# Side-chain swaps in a minibinder against the Meiotically up-regulated gene 10 protein DH domain

The target is the DH domain of Meiotically up-regulated gene 10 protein from Schizosaccharomyces pombe.

Target sequence: EFNSILQEIISTEYNYSVDLKKTLNEIIMPIEGQSMEREAIGICTCFKTLNQLHTKLYQQMISSGSPVYSLSQSLPAFRDVYHMYTINLSGISAIEKIISDPSSCNSQLLIPLQHLLRYPIHLARVCKMLRKYPFLNGDFRMAVKTLDDFRELCSYIDQE

Starting binder sequence: SERKRLLSQLLAELHQELYDGHKERNPDNGEAIAPADAELARFQALRAAGDSSGMFKSYLKILDITV

A model of the two together, with the target as the first chain:
């Protein structure tokens, strides 16, 4: 049960990194170099950064065996890139206008926001599990702090 | 704005997902479900009012209730 919660975080991170690479290759790279609105340029830049960030994050999760620690270490980069992504969200519509077949574009370009908002769910499940094991109090305190930090990150995303 | 509209839509999807999972794990348990019902109703009122900050806080509350 505890192991399956951690493995779900890791597998979800892998799937997200695959989806980011797919979006980068199918949407972002093909329109690069075209004249675009500032917000669309911002989204394109964010997807390049997100692809790099989340590939590294996934690798750190599997090498360390600690997805919670890996997420905590990534917070400074998250604050930067996810802020830039959310203030440029109107760029998604601008990109849709450039693409000749936009039928799935909106959902692909929203995956970073969807993924970001799920981290508190994952972290809350870890906290609930760790509370059952008093000898893991140090891990519990780290998970609680990480959860609080991600809650704060998500609330700051809303403020713009 | 478009950012607030998109965030509102995603928060509604996540709120509903957490509620549905809670109900599935607690079938016919009115005592466990009542707080989630109340929070879902509060979320819907906040969404109707266009209160995106309240919606996010409600998402965090349903998370505390269901997880």
């Amino acid at each position: 049960e505890f192991n399956s919660i951690l493995q779900e975080i890791i597998s979800t991170e892998y799937n997200y990194s695959v989806d980011l690479k797919k979006t980068l290759n199918e949407i972002i790279m093909p329109i690069e170099g075209q004249s675009m609105e500032r917000e669309a340029i911002g989204i394109c830049t964010c997807f390049k950064t997100l692809n790099q960030l989340h590939t590294k994050l996934y690798q750190q999760m599997i090498s360390s065996g600690s997805p919670v620690y890996s997420l905590s270490q990534s917070l400074p980069a998250f604050r930067d890139v996810y802020h830039m992504y959310t203030i440029n969200l109107s760029g998604i519509s601008a990109i849709e206008k450039i693409i000749s077949d936009p039928s799935s574009c909106n959902s692909q370009l929203l995956i970073p926001l969807q993924h970001l908002l799920r981290y508190p769910i994952h972290l809350a499940r870890v906290c609930k599990m760790l509370r059952k094991y008093p000898f893991l109090n140090g891990d519990f305190r780290m998970a609680v702090k990480t959860l609080d930090d991600f809650r704060e990150l998500c609330s700051y995303i809303d403020q713009e | 704005s478009e950012r607030k509209r998109l965030l509102s839509q995603l928060l509604a999807e996540l709120h509903q997902e957490l509620y549905d999972g809670h109900k599935e794990r607690n079938p016919d348990n009115g005592e466990a479900i009542a707080p989630a019902d109340a929070e879902l109703a509060r979320f819907q009122a906040l969404r109707a009012a266009g209160d995106s900050s309240g919606m996010f806080k409600s998402y965090l509350k349903i998370l505390d209730i269901t997880v």

Every structure and binding outcome described here is a computational prediction, and none has been measured.

Trial 1. The starting binder is the first template, meaning the best design so far, on which each swap is made. E17D shortens its Glu17, which forms a salt bridge from helix 1 to target Arg118. The E17D variant is predicted to bind the target worse and is set aside. Asp17 keeps the bridge, so the contacts do not explain the loss, though the shorter side chain may reach the arginine less comfortably.

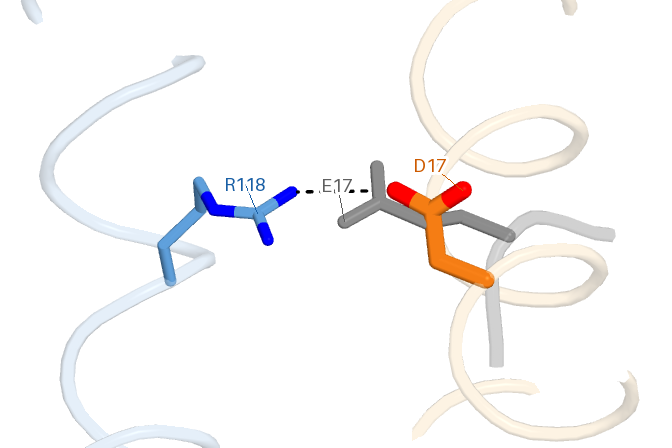
E17D beside target Arg118, with the old side chain in gray, the new one in orange and target residues in blue. In every panel, a dashed line is a polar contact in that particular model; the text goes by what most predictions agree on, which may be fewer bonds.

Trial 2. S52G removes the side chain of binder Ser52, in helix 3, which only grazes target Asp158. Here the swap keeps predicted binding steady, and the template stays. Gly52 is just as marginal a contact, suggesting that the serine contributes little in this design.

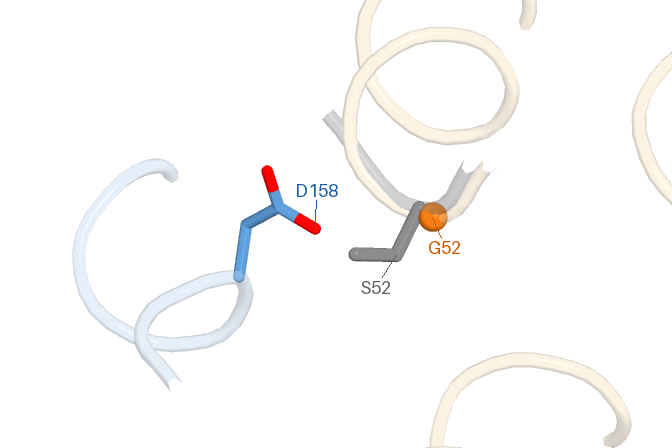
S52G near target Asp158.

Trial 3. E2L replaces binder Glu2, which hydrogen-bonds to target Ser93 from the start of helix 1. The swap leaves the design an about equally good binder in the prediction, and is not kept. Leu2 gives up the hydrogen bond and rests against target Ser90, plausibly trading one modest contact for another.

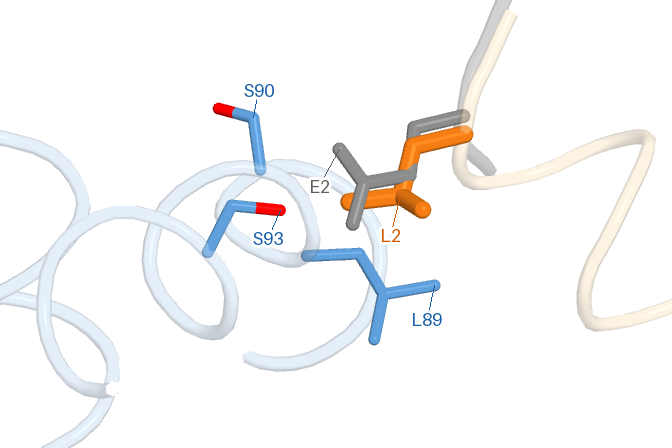
E2L with target Leu89, Ser90 and Ser93.

Trial 4. L63I alters binder Leu63, in helix 3, which lies against target Pro120, Ile121 and Ala124. Its effect on computed binding, judged against the template, is an improvement, and Ile63 is carried forward. The isoleucine still meets Pro120 and Ile121 but leaves Ala124, while binder Leu60 eases away from target Arg151. These contacts do not account for the gain; branching nearer the backbone may simply fit this nonpolar patch better.

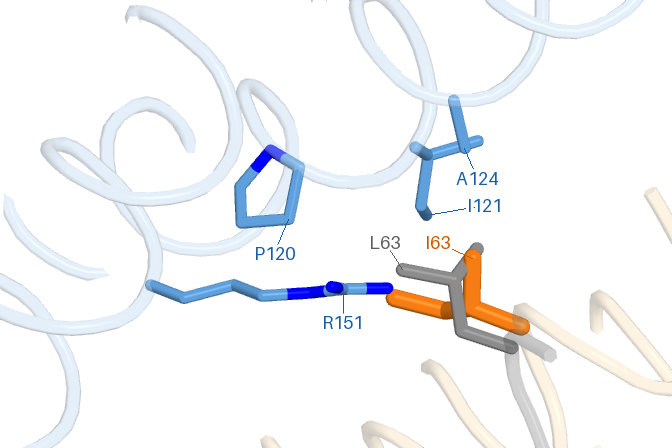
L63I with target Pro120, Ile121, Ala124 and Arg151.

Trial 5. L7I changes binder Leu7, in helix 1, which in this template touches target Asp158. As modelled, the variant performs like the template, which is retained. Ile7 only brushes target Leu113 and Ile157. Binder Leu6 picks up target Leu89, but binder Arg3 loses its hydrogen bond to the target Glu160 backbone, and binder Phe56 parts from Asp158. These shifts may roughly cancel.

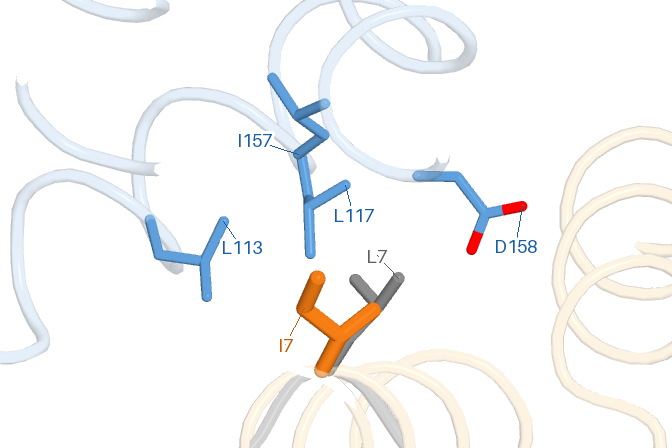
L7I among target Leu113, Leu117, Ile157 and Asp158.

Trial 6. L14V and L18P are made together in helix 1, where binder Leu14 covers target Leu117 and Arg118, and binder Leu18 meets target Ile121. The variant is predicted to bind far worse and is dropped. It cannot be placed reliably on the target, so its contacts are unknown. Proline lacks the backbone amide hydrogen that a helix needs and is the likelier cause, but the trial does not separate the swaps.

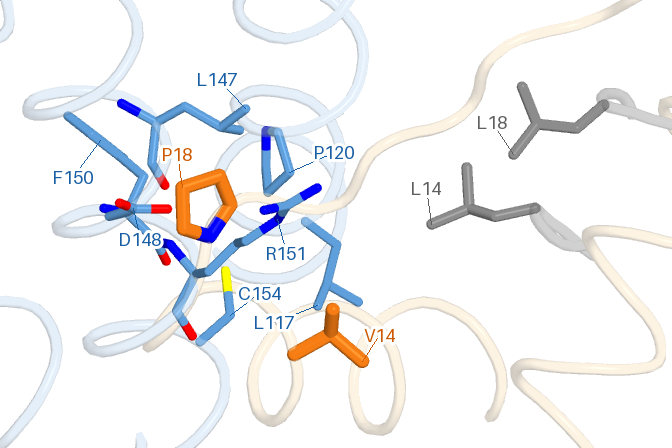
L14V and L18P laid onto the earlier design's pose, with target residues including Leu117, Pro120, Arg151 and Cys154.

Trial 7. L18F puts an aromatic ring at binder Leu18, the neighbour of target Ile121. Here the swap sharply lowers predicted binding, so leucine stays. Phe18 still touches Ile121, and binder Leu6 gains target Leu89, but binder Leu14, Phe56 and Ile63 lose target Arg118, Asp158 and Pro120, respectively. Losses along both contacting helices suggest that the bulky ring changes how the whole binder sits.

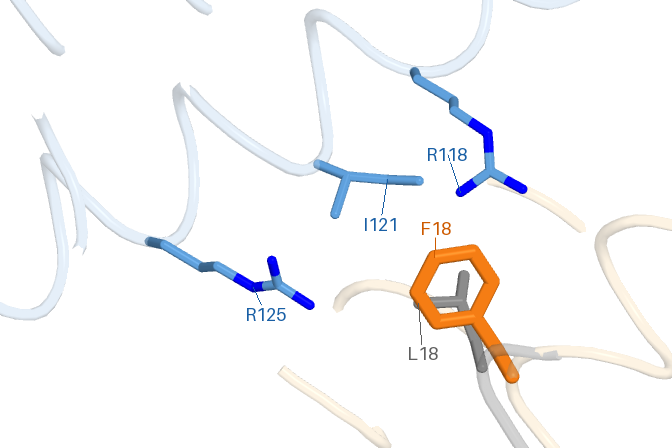
L18F with target Arg118, Ile121 and Arg125.

Trial 8. L6A trims binder Leu6, in helix 1, which leans on target Leu110. The result is expected to be about as good a binder, and the template is unchanged. Ala6 still reaches Leu110, so a methyl group seems to supply most of what this position needs.

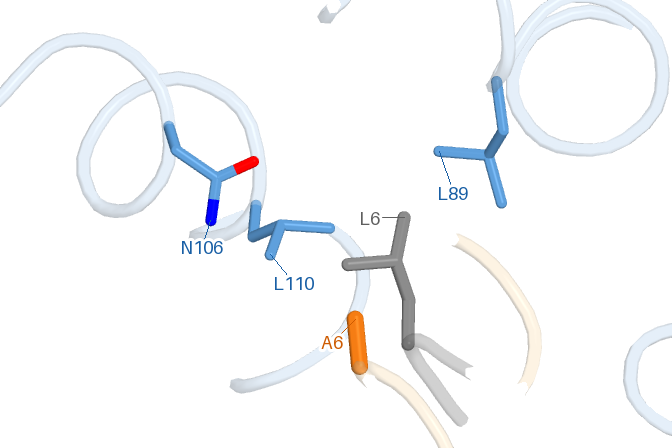
L6A with target Leu89, Asn106 and Leu110.

Trial 9. L60V shortens binder Leu60, in helix 3, now in only glancing contact with target Arg151. The predicted effect on binding is neutral, and Leu60 remains. Val60 settles against Arg151 while binder Phe56 loses target Asp158, perhaps an even exchange.

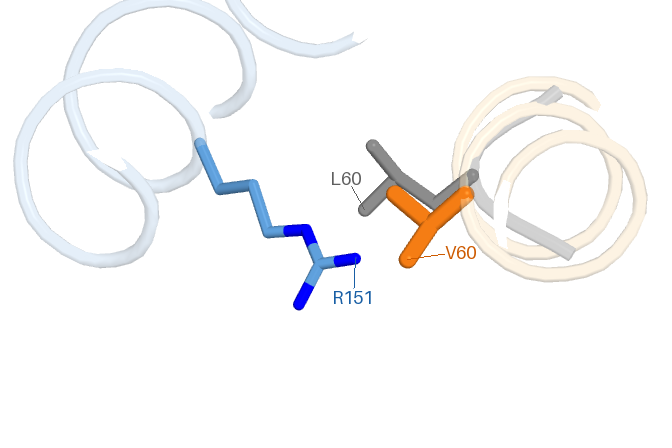
L60V beside target Arg151.

Trial 10. L10V reduces binder Leu10, which sits against target Leu113 and Gln114 from helix 1. In the prediction the variant outperforms the template and replaces it. Val10 keeps those partners and adds target Leu110. Binder Glu2 closes on target Ser90 and Ser93, and binder Arg3 gains a hydrogen bond to the target backbone at Thr86 while losing that at Glu160. Binder Leu7 and Leu11 lose target Asp158 and Leu117, respectively. The smaller side chain may let the start of the helix seat more snugly.

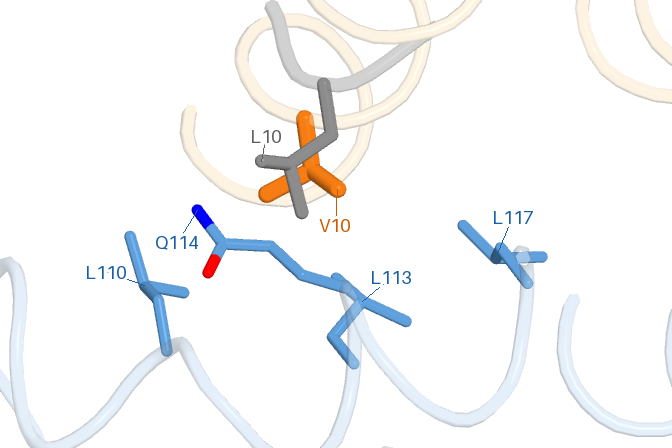
L10V among target Leu110, Leu113, Gln114 and Leu117.

Trial 11. I63R brings a positive charge to binder Ile63, which contacts target Pro120 and Ile121. The I63R variant is computed to bind far worse and is discarded. Arg63 keeps those contacts but lies near target Arg151, and binder Arg25 ends up near target Arg125. Binder Phe56 and Leu60 lose target Ile157 and Arg151, respectively. Repulsion between like charges probably outweighs gains such as a hydrogen bond from binder Glu13 to target Gln114.

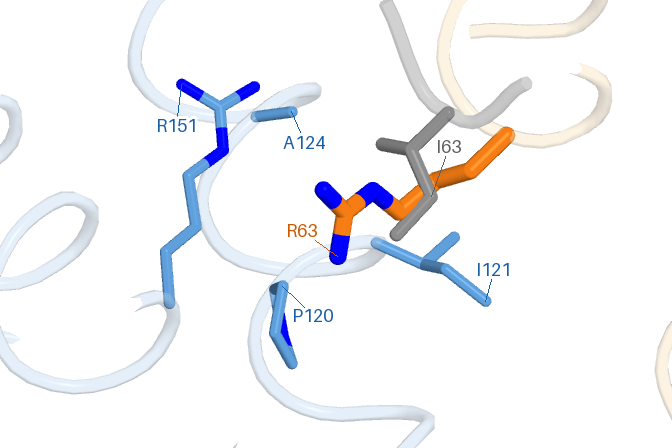
I63R with target Pro120, Ile121, Ala124 and Arg151.

Trial 12. L7I is paired with F56I. Binder Leu7 now touches target Leu89 and Leu113, and binder Phe56, in helix 3, lies over target Cys154, Ile157 and Asp158. The pair leaves the design a stronger predicted binder, and both swaps enter the template. Both isoleucines meet Ile157 and Asp158, with Ile7 also on target Leu89 and Ile56 on target Ser155. Binder Arg3 moves off Leu89 to lie along target Thr86, Ile87 and Asp158. The compact side chains may share this surface better. L7I was neutral on an earlier template, which points to F56I or the combination, but F56I is untested alone.

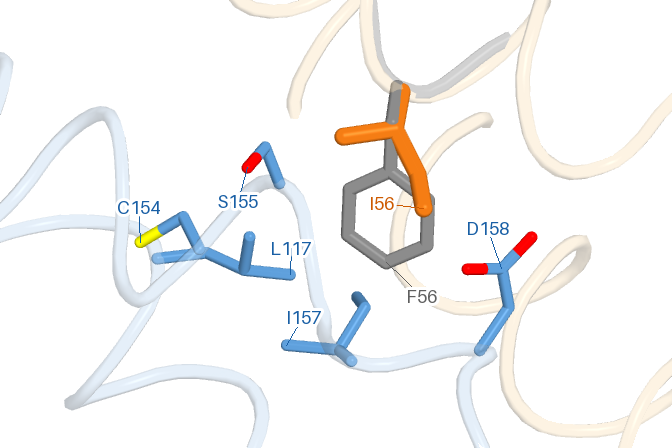
F56I with target Leu117, Cys154, Ser155, Ile157 and Asp158.

Trial 13. R3Q accompanies L60F. Binder Arg3, in helix 1, hydrogen-bonds to the target backbone at Thr86, Ile157, Asp158 and Gln159 and forms a salt bridge with target Glu160; binder Leu60 meets target Arg151 through both side chain and backbone. The modelled effect on binding is neutral, and neither swap is kept. Gln3 loses the bridge and the Asp158 bond but preserves the other backbone bonds, which may be what matters most. Phe60 loses its backbone bond but spans target Arg151 and Cys154, so compensation is also possible.

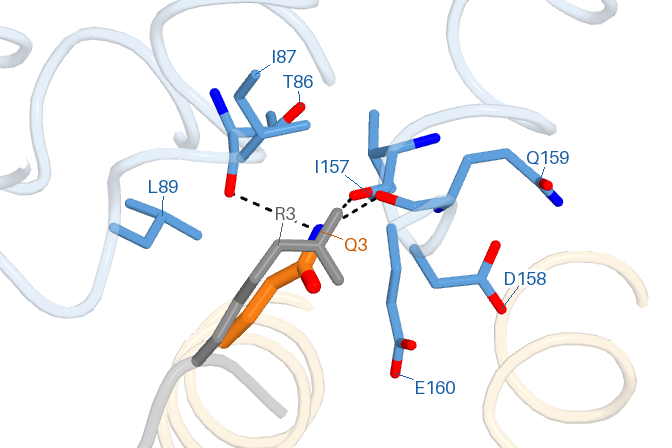
R3Q with target Thr86, Ile87, Leu89 and Ile157 through Glu160.

Trial 14. Y59R replaces binder Tyr59, in helix 3, which presses against target Leu117 and hydrogen-bonds to its backbone. The variant underperforms the template in the prediction, so tyrosine stays. Arg59 retains the hydrogen bond but not the packing, suggesting that the ring's nonpolar surface matters.

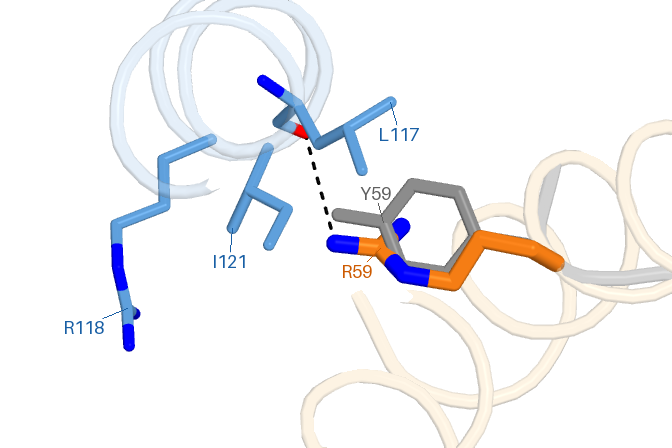
Y59R with target Leu117, Arg118 and Ile121.

Trial 15. R42E and L60F change binder Arg42, in helix 2, which has no lasting contact with the target, and binder Leu60, beside target Arg151. The variant is predicted to bind about as well, and the template stands. Glu42 likewise finds no steady partner, Phe60 again adds target Cys154, and binder Arg3 gains target Leu89. Position 60 appears to accept a ring without clear benefit.

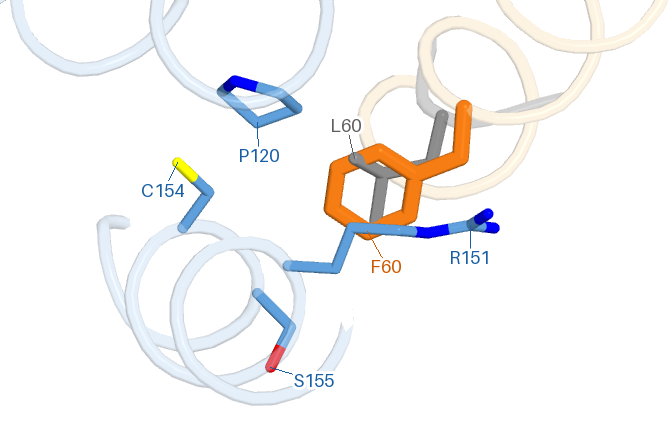
L60F with target Pro120, Arg151, Cys154 and Ser155.

Trial 16. E2Y and R3L replace binder Glu2, which touches target Ser90 and Ser93, and binder Arg3, which bonds to target Thr86 and the Ile157 to Glu160 loop. Here the swaps lower predicted binding and are not adopted. Tyr2 rests on Ser93 and hydrogen-bonds to target Glu96, while Leu3 touches only target Leu89. Binder Val10, Ser52 and Ile56 also lose some packing. Leucine's side chain cannot make the arginine's hydrogen bonds, a likely cause, although neither swap is isolated.

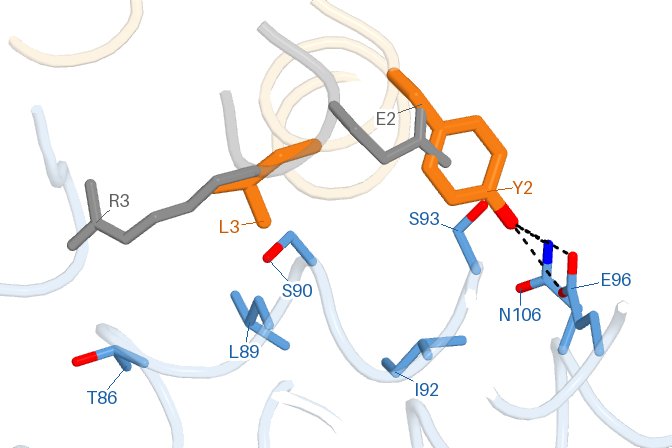
E2Y and R3L with target residues including Thr86, Leu89, Ser90, Ser93 and Glu96.

The best design overall is the template from trial 12. It carries L7I, L10V, F56I and L63I, has a confidently modelled interface, and is predicted to bind far better than the start.

Final binder sequence: SERKRLISQVLAELHQELYDGHKERNPDNGEAIAPADAELARFQALRAAGDSSGMIKSYLKIIDITV

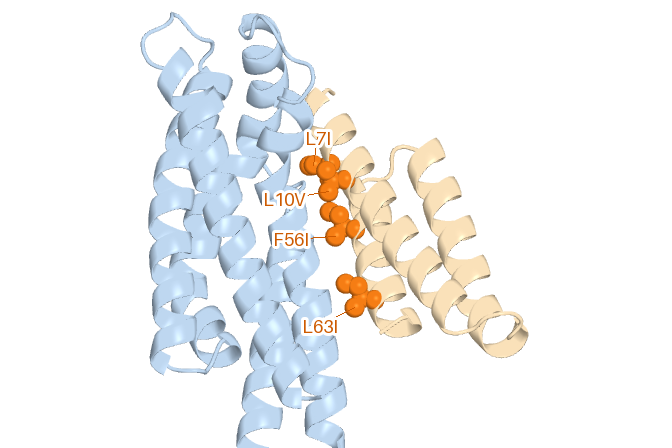
The whole final complex, with the target in pale blue, the binder in pale orange and side chains that differ from the start as orange spheres.

The predictions favor a binder whose helices 1 and 3 present compact nonpolar side chains: valine at 10 against target Leu110, Leu113 and Gln114, isoleucine at 63 against target Pro120 and Ile121, and isoleucines at 7 and 56, taken together, against target Ile157 and Asp158. Binder Leu14, Leu18 and Tyr59 complete this face around target Leu117 and Ile121.

Among polar contacts, they favor glutamate over aspartate at binder position 17, facing target Arg118, and probably a donor such as arginine or glutamine at position 3 for the target's backbone. Binder positions 2, 6, 52 and 60 look more forgiving. They argue against phenylalanine at binder position 18, and probably proline too, against arginine in place of the ring at 59, and strongly against arginine at 63, where its charge approaches target Arg151.